The target was the enamine deaminase RidA from Rhodospirillales, in a sequence that may represent a single domain of the protein. Its site was a largely helical surface, bordered by loops and a pair of strand residues. The binder was an 88-residue minibinder that met this surface with two helices. Every structure and outcome described here was computed, and no binding was measured in an experiment.

Target sequence: MTIHNPDSIAAPVGAYVHGLETAPGARILHVSGQIGMAKDGTIPAGTKAQSELVWQNIAEILASAGMEISDIVKMTAYLLGPEDLADYGAARTAALAGHKPTSTLIFVAGLVKPELRVEVEVVAAKA

Starting binder sequence: QDETEEELEREYQEKKEDFQDFAEEIMWILEWMEAEAEKNAKDDGDDGEDAREKLEKLRKLMKKAERKAKEMEEILREEEERRRRAHQ

Modelled complex:
């Protein structure tokens, strides 16, 4: 992947890049938004436990396609508010393990279930 | 042995930098929201009172974010020390 951070705009503030260009012919995997739901359907309380499950689920989906976290090109995170940032961010940082994808973060009015605090969707690519 | 310790130190420094970057991003977001709330809190009406309440909550969240970052740095240091001892 090729990073594009043009000097003509403000530098990235956090653990992301402005653009990622994929190699020609790369396989592309679109991952549905993941919520903090375990295999048995339970949703743990709180942003920390939910965020950890979100990233575990993403890692499993990537592995099913022969991909890994470093293959993520784009991620979009949906949080309910600023109160979720610290716990979500810690889980995100641990999961990405130094990988810096393109990234969008949005505060939303709600998710489909009232106990949900976080949802993340990703796009991955592997040559 | 020396290569293993060098690898552990490099890995620790990379993880530490990752969490420092996370902390910087979170604080940047909260500081931006705080600045907007401070502007609105100067209004004498109901909108100003709502903004002052939001400002108090944001400042508590900023303290929480700082504590979380320190906790993660401590966890990383303890993990590095444990792994270093396991390789002795």
């Amino acid at each position: 992947m090729t990073i594009h951070n043009p000097d003509s705009i403000a530098a990235p503030v956090g653990a992301y890049v402005h653009g990622l260009e994929t190699a020609p012919g790369a396989r592309i995997l679109h991952v549905s938004g993941q919520i903090g739901m375990a295999k048995d359907g339970t949703i743990p309380a709180g942003t920390k436990a939910q965020s950890e499950l979100v990233w575990q689920n993403i890692a499993e989906i990537l592995a099913s396609a022969g991909m890994e976290i470093s293959d993520i090109v784009k991620m979009t995170a949906y949080l309910l508010g600023p109160e979720d940032l610290a716990d979500y961010g810690a889980a995100r940082t641990a999961a990405l393990a130094g990988h810096k994808p393109t990234s969008t973060l949005i505060f939303v009015a709600g998710l489909v279930k009232p106990e949900l605090r976080v949802e993340v969707e990703v796009v991955a690519a592997k040559a | 042995q020396d290569e293993t310790e060098e690898e552990l130190e490099r890995e620790y420094q990379e993880k530490k930098e990752d969490f420092q970057d996370f902390a910087e991003e979170i604080m940047w977001i909260l500081e931006w929201m705080e600045a907007e709330a401070e502007k609105n809190a100067k209004d004498d009406g109901d909108d100003g009172e709502d903004a002052r309440e939001k400002l108090e909550k944001l400042r508590k969240l900023m303290k929480k974010a700082e504590r979380k970052a320190k906790e993660m740095e401590e966890i990383l240091r303890e993990e590095e020390e444990r792994r270093r001892r396991a390789h002795q």

The helical part of the site ran from target Pro82 to Ala94 and offered nonpolar patches at Pro82, Leu85 and Ala90, with acidic groups at Glu83 and Asp87. The binder's first helix lay along this stretch and also reached the target loops around Val13 and Lys100. Its second helix covered target Pro82, Glu83, Ala86, Asp87 and Ala90. Each trial was made on the best design so far, called the template, and compared with it.

The first trial changed leucine 30 to alanine in the binder's first helix, where the leucine had rested against target Leu85. The variant was a far poorer predicted binder and was dropped. It could not be placed on the target with confidence, so no new contacts could be read. Alanine lacks most of leucine's nonpolar bulk, and the likely cost was a gap in the hydrophobic contact around Leu85.

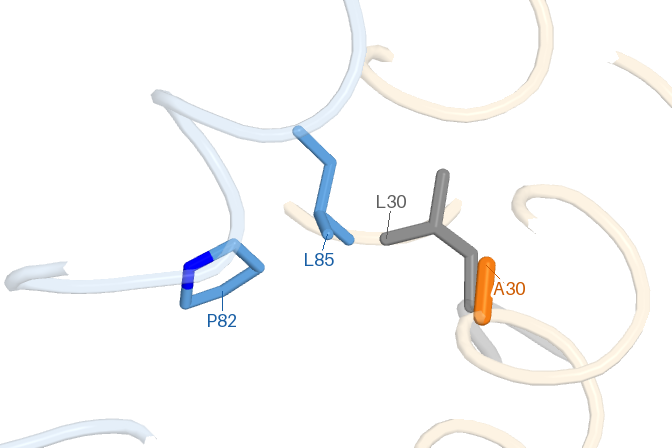
Binder leucine 30 to alanine near target Pro82 and Leu85, with the old side chain in gray, the new one in orange and target residues in blue. Only one of the repeated predictions is pictured each time, with dashes for its possible hydrogen bonds; the discussion ignores those that don't recur across predictions.

The second trial changed glutamate 25 to arginine. This first-helix glutamate had touched target Gly14 and made a hydrogen bond to the backbone of target Ala15. Predicted binding stayed about level, and the template was retained. The arginine hydrogen-bonded to the backbone of target Val13 and lay against Val13, Gly14 and Tyr16. One backbone bond had apparently substituted for another, which suggested that this loop could accommodate a long polar side chain of either charge.

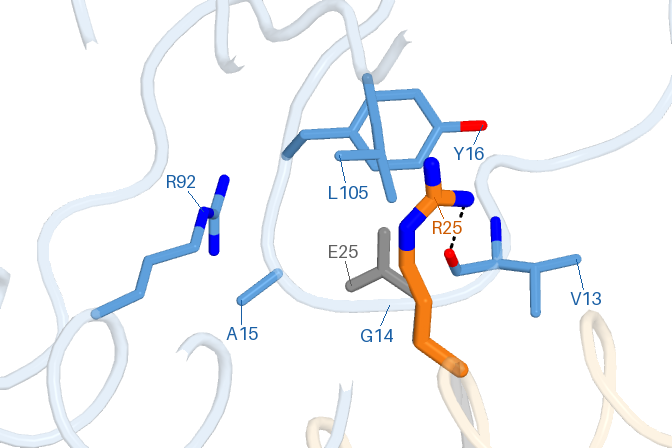
Binder glutamate 25 to arginine, with target Val13, Gly14, Ala15, Tyr16, Arg92 and Leu105.

One turn further along, the third trial changed tryptophan 28 to phenylalanine, at the position that covered target Val13. The modelled interaction was essentially unchanged, so tryptophan stayed. Phenylalanine met the same valine, and a smaller aromatic ring was probably enough to cover so small a side chain.

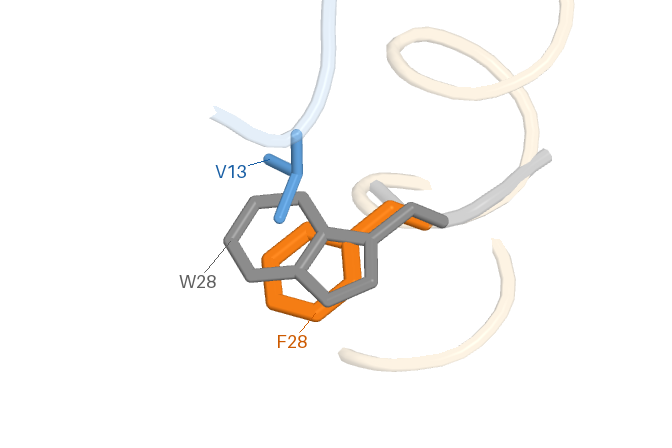
Binder tryptophan 28 to phenylalanine beside target Val13.

In the fourth trial the change was lysine 54 to arginine, on the second helix, where the lysine had made no consistent contact with the target. It made no appreciable difference to predicted binding and was not kept. The arginine also stayed clear of the target, so the exchange preserved a positive charge that seemed to have little part in the interface.

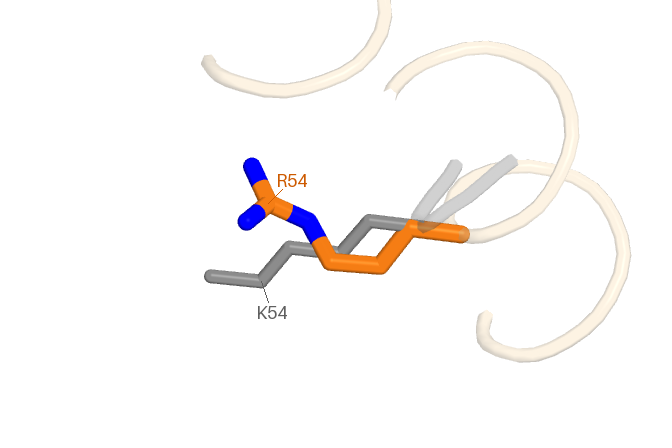
Binder lysine 54 to arginine, with no target residue near enough to be drawn.

The fifth trial changed leucine 58 to histidine, replacing a second-helix side chain that had sat against target Pro82. The modelled interaction became much weaker, and leucine was retained. Histidine only grazed the proline. A proline ring presents a nonpolar surface, and the flat, more polar imidazole probably fitted it less well than a branched hydrocarbon did.

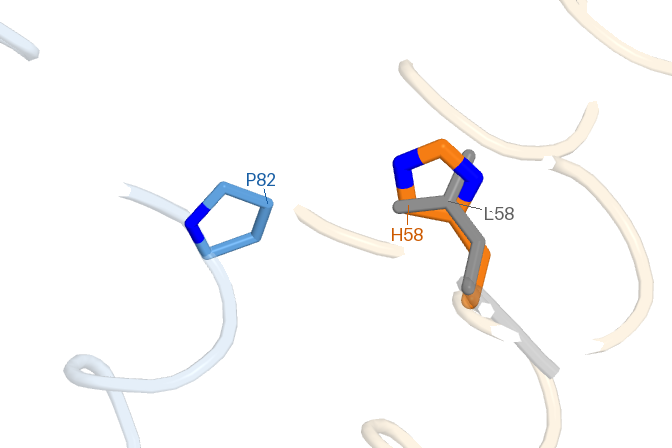
Binder leucine 58 to histidine beside target Pro82.

The sixth trial changed methionine 33 to valine. From the first helix, the methionine had reached both target Pro82 and the strand residue Phe107. This gave a much poorer predicted binder, which was set aside. No reliable bound arrangement emerged. Valine is hydrophobic too, but it is short and branches next to the backbone, so it probably could not span the space that the long, flexible methionine had filled. Its lower preference for helices may have added to the loss.

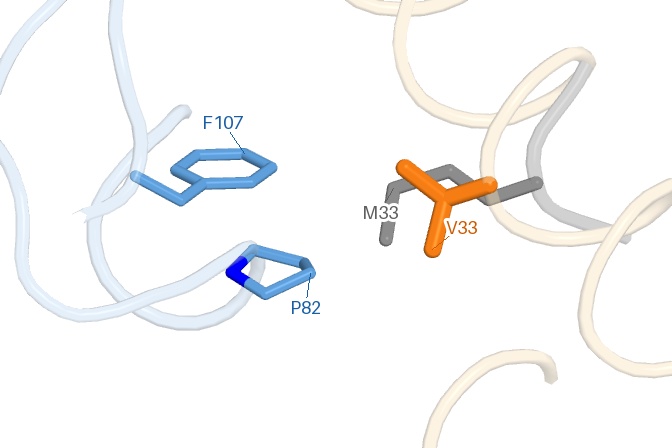
Binder methionine 33 to valine, with target Pro82 and Phe107.

The seventh trial returned to the leucine that lay against target Leu85, changing leucine 30 to lysine. Predicted binding fell sharply, and the template stood. As with alanine, the binder's placement was too uncertain to interpret. Lysine has ample length but ends in a charge that is costly to bury. Together, the two variants suggested that this position needed both bulk and nonpolar character.

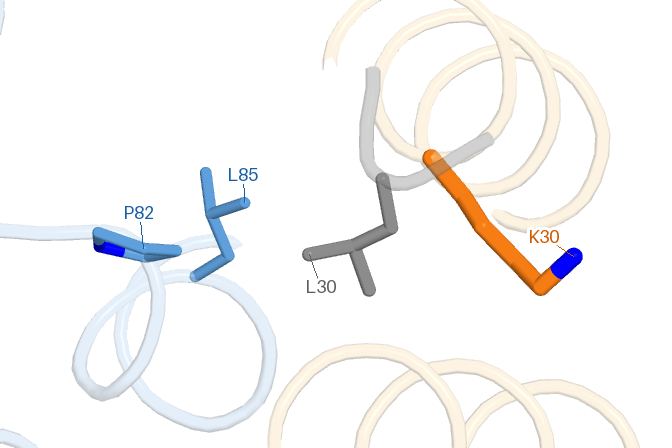
Binder leucine 30 to lysine, with target Pro82 and Leu85.

The eighth trial changed glutamate 24 to lysine, at a first-helix position that had only brushed target Val13. The variant was neither a better nor a poorer predicted binder and was not adopted. Lysine made the same marginal contact. The side chain probably faced mostly solvent, where reversing its charge mattered little.

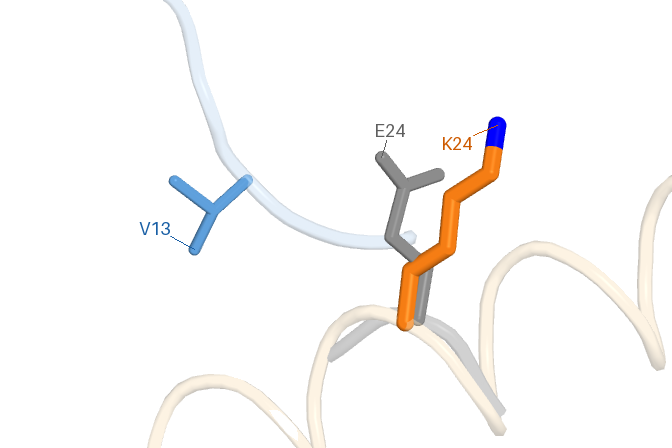
Binder glutamate 24 to lysine near target Val13.

The ninth trial combined phenylalanine 22 to alanine with lysine 68 to tyrosine. The phenylalanine, on the first helix, had covered target Gly89 and Ala90. The lysine, on the second, had lain against target Ala86 and Ala90 and formed a salt bridge with Asp87. With both changes the modelled interaction was far weaker, and neither was carried forward. The prediction did not settle on a dependable complex. Losing an aromatic ring over a flat patch and losing a charge pair were both plausible causes, but this trial could not separate them.

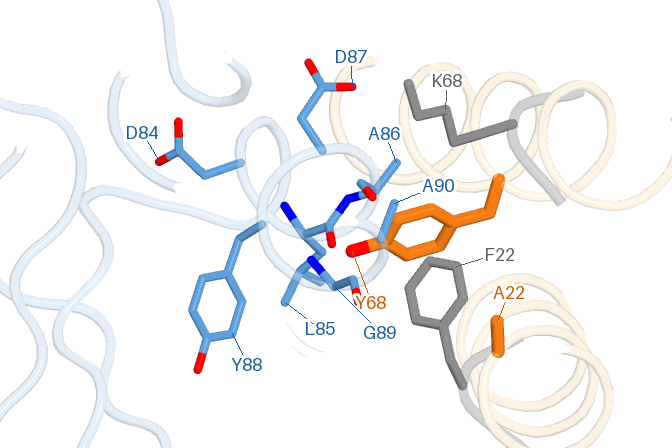
Binder phenylalanine 22 to alanine and lysine 68 to tyrosine, overlaid on the template's pose, with target residues Asp84 through Ala90.

The tenth trial changed aspartate 18 to glycine. This first-helix aspartate had made a hydrogen bond to the backbone of target Gly98. The result was a better predicted binder, which became the template. The glycine itself only skimmed target Ala15, but its neighbors gained contacts: binder Lys15 met target Ala97, binder Glu17 formed a salt bridge with target Lys100, and binder Asp21 met target Gly14. Binder Phe19 lost its contact with target Ala94. Glycine usually destabilizes a helix, but here removing the side chain may have let the helix settle against the target loops in a way that outweighed the lost hydrogen bond.

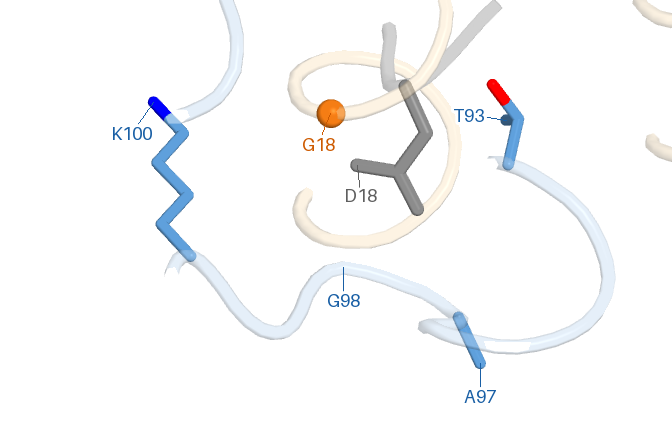
Binder aspartate 18 to glycine, with target Thr93, Ala97, Gly98 and Lys100.

The eleventh trial paired aspartate 21 to glutamate with isoleucine 26 to leucine, both in the first helix. The aspartate had touched target Gly14 and Ala15 and formed a salt bridge with Lys100, while the isoleucine had met target Leu85. The pair weakened the modelled interaction greatly and was discarded. Glutamate kept Ala15 and the salt bridge but lost Gly14. Leucine still met target Leu85, although binder Ile29 no longer did. These modest shifts did not explain so large a drop, and neither change could be singled out.

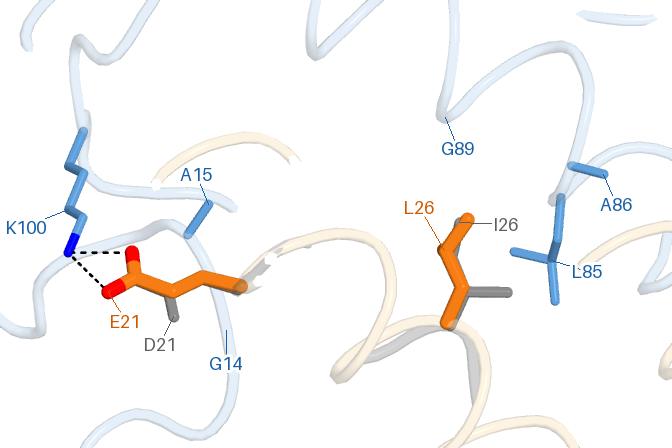
Binder aspartate 21 to glutamate and isoleucine 26 to leucine, with target Gly14, Ala15, Leu85, Ala86, Gly89 and Lys100.

The twelfth trial changed glutamate 11 to glutamine, early in the first helix, where the glutamate had no regular partner on the target. Predicted binding held steady, and the template was left as it was. Glutamine found no partner either, so the charge was probably too far from the site to matter.

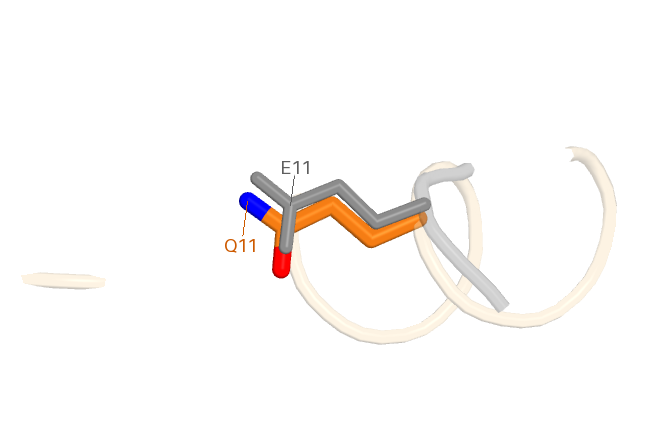
Binder glutamate 11 to glutamine, with no target residue close enough to be shown.

In the thirteenth trial, the change was lysine 15 to leucine, at the binder position that had come to rest against target Ala97. This made a poorer predicted binder, so lysine remained. Leucine touched the same alanine, and the contacts did not account for the difference. One possibility was that this edge position suited lysine, whose hydrocarbon stem can touch the target while its charged tip stays in water.

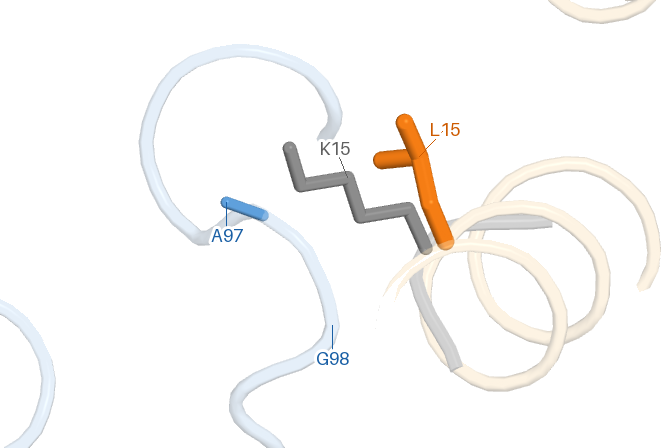
Binder lysine 15 to leucine, with target Ala97 and Gly98.

The fourteenth trial changed phenylalanine 19 to tryptophan and phenylalanine 22 to leucine. In the template, binder Phe19 had touched target Thr93, and binder Phe22 had spread across target Ala15, Tyr88, Gly89 and Arg92. The modelled interaction got weaker, and both phenylalanines were retained. Tryptophan reached Ala90 as well as Thr93, but leucine held only Gly89. Binder Lys15 also lost target Ala97, and binder Lys64 lost both target Ala86 and its salt bridge with Asp87. A larger ring at 19 may have displaced the binder, or leucine may have left too much surface uncovered, and the two effects could not be told apart.

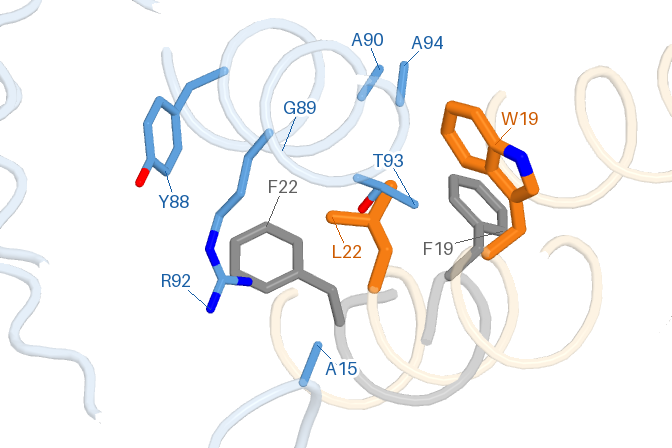
Binder phenylalanine 19 to tryptophan and phenylalanine 22 to leucine, with target Ala15, Tyr88, Gly89, Ala90, Arg92, Thr93 and Ala94.

The fifteenth trial combined glutamate 14 to lysine with alanine 23 to phenylalanine, both in the first helix. The glutamate had just reached target Gly98, and the alanine had made no lasting contact. Together the changes strengthened the modelled interaction, and the variant became the template. Lysine made fuller contact with Gly98, and the new phenylalanine lay over target Gly89 and Ala90, while binder Ile29 lost its contact with target Leu85. Glycine and alanine leave a shallow surface that an aromatic ring can cover well, which offered a plausible reason for the gain, although neither change was tested alone.

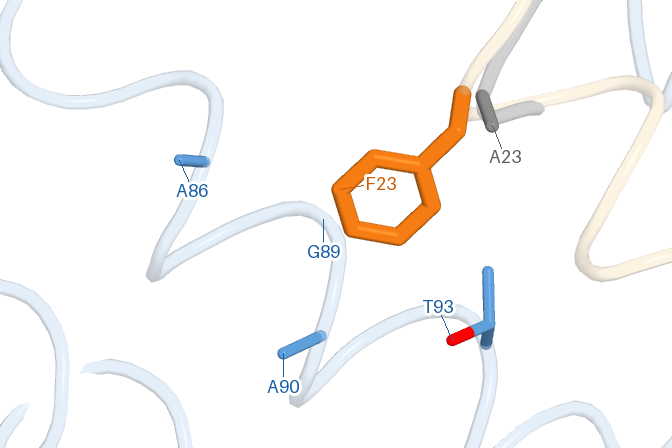
Binder alanine 23 to phenylalanine, with target Ala86, Gly89, Ala90 and Thr93.

The sixteenth trial changed phenylalanine 19 to valine, where the ring had been in contact with target Thr93. A better predicted binder resulted, and it took over as the template. Valine kept the threonine contact and added none, so the contacts alone gave no explanation. A compact side chain may have eased crowding beside binder Phe22 and the newly added Phe23. A preference for less bulk would also fit the earlier tryptophan variant, though that one carried a second change.

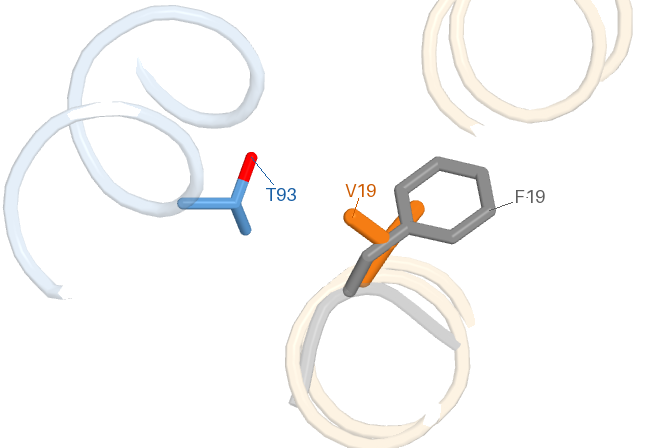
Binder phenylalanine 19 to valine beside target Thr93.

The seventeenth trial changed lysine 14 to methionine, at the binder position lying against target Gly98. The modelled interaction came out about the same, and lysine was kept. Methionine touched Gly98 only lightly, while binder Ile29 regained target Leu85. The positive charge at 14 therefore seemed dispensable, which was consistent with Phe23 having supplied the earlier gain but did not prove it.

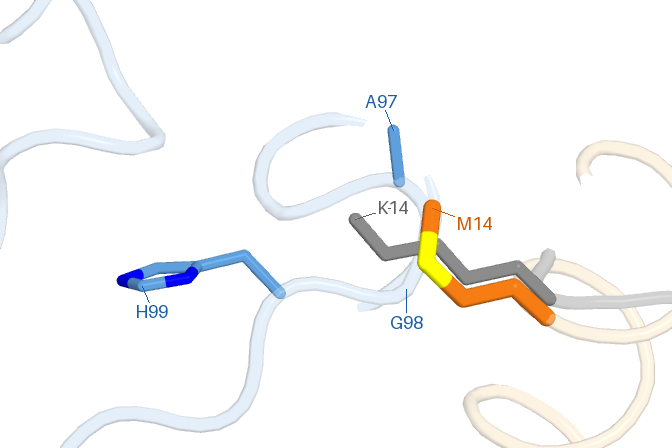
Binder lysine 14 to methionine, with target Ala97, Gly98 and His99.

The eighteenth trial changed lysine 54 to tyrosine, again at the second-helix position with no consistent target contact. Predicted binding scarcely moved, and the template was retained. Tyrosine made a glancing contact with target Pro82, and binder Lys57 gained a salt bridge with target Glu83. Both probably lay too far out on the solvent-exposed rim to add much, in keeping with the neutral result for arginine at 54.

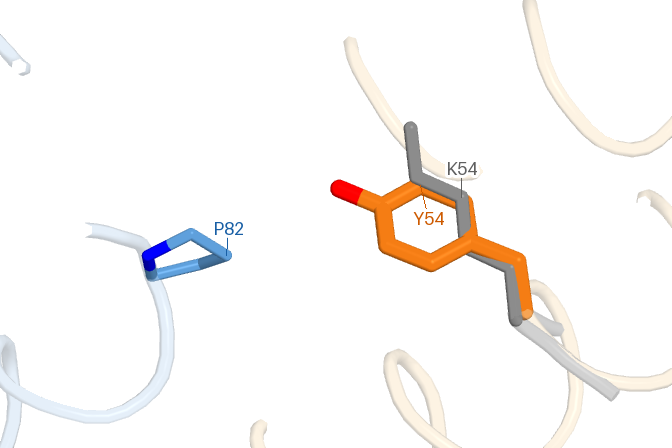
Binder lysine 54 to tyrosine near target Pro82.

The best design overall was the one from the sixteenth trial. It carried glutamate 14 to lysine, aspartate 18 to glycine, phenylalanine 19 to valine and alanine 23 to phenylalanine. It was a far better predicted binder than the starting design, and its interface was modelled with confidence.

Final binder sequence: QDETEEELEREYQKKKEGVQDFFEEIMWILEWMEAEAEKNAKDDGDDGEDAREKLEKLRKLMKKAERKAKEMEEILREEEERRRRAHQ

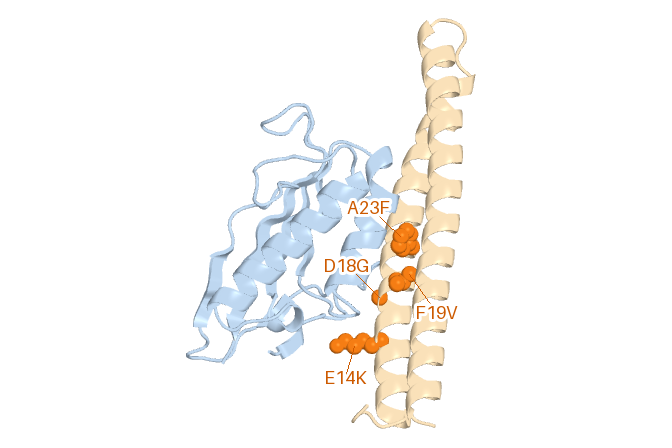
The whole final complex, with the target in pale blue, the binder in pale orange and the side chains that differ from the start as orange spheres.

Taken together, the predictions favored a well-filled nonpolar cluster around target Pro82, Leu85 and Phe107. Binder Leu30, Met33 and Leu58 were each sensitive to a single change, with Ile26, Ile29 and Leu61 completing the patch. Along the target helix, the favored design placed aromatic rings at binder 22 and 23 over the flat surface around Gly89 and Ala90, although the evidence for both came from paired changes. Beside them, the predictions preferred a compact valine at 19 against target Thr93, glycine over aspartate at 18, and lysine over leucine at 15. Complementary charges flanked this core, with binder Glu17 and Asp21 facing target Lys100 and binder Lys64 and Lys68 facing target Asp87, but none of these pairs was tested in isolation.

Binder positions 11, 14, 24, 25, 28 and 54 tolerated the alternatives tried, and extra contacts there brought no predicted benefit. What the predictions disfavored most clearly was a shorter, charged or more polar side chain in the nonpolar cluster. They also argued against giving up the ring at 22 along with the lysine at 68, and against assuming that conservative swaps were safe, since changing Asp21 and Ile26 together to close chemical relatives made the modelled interaction far weaker.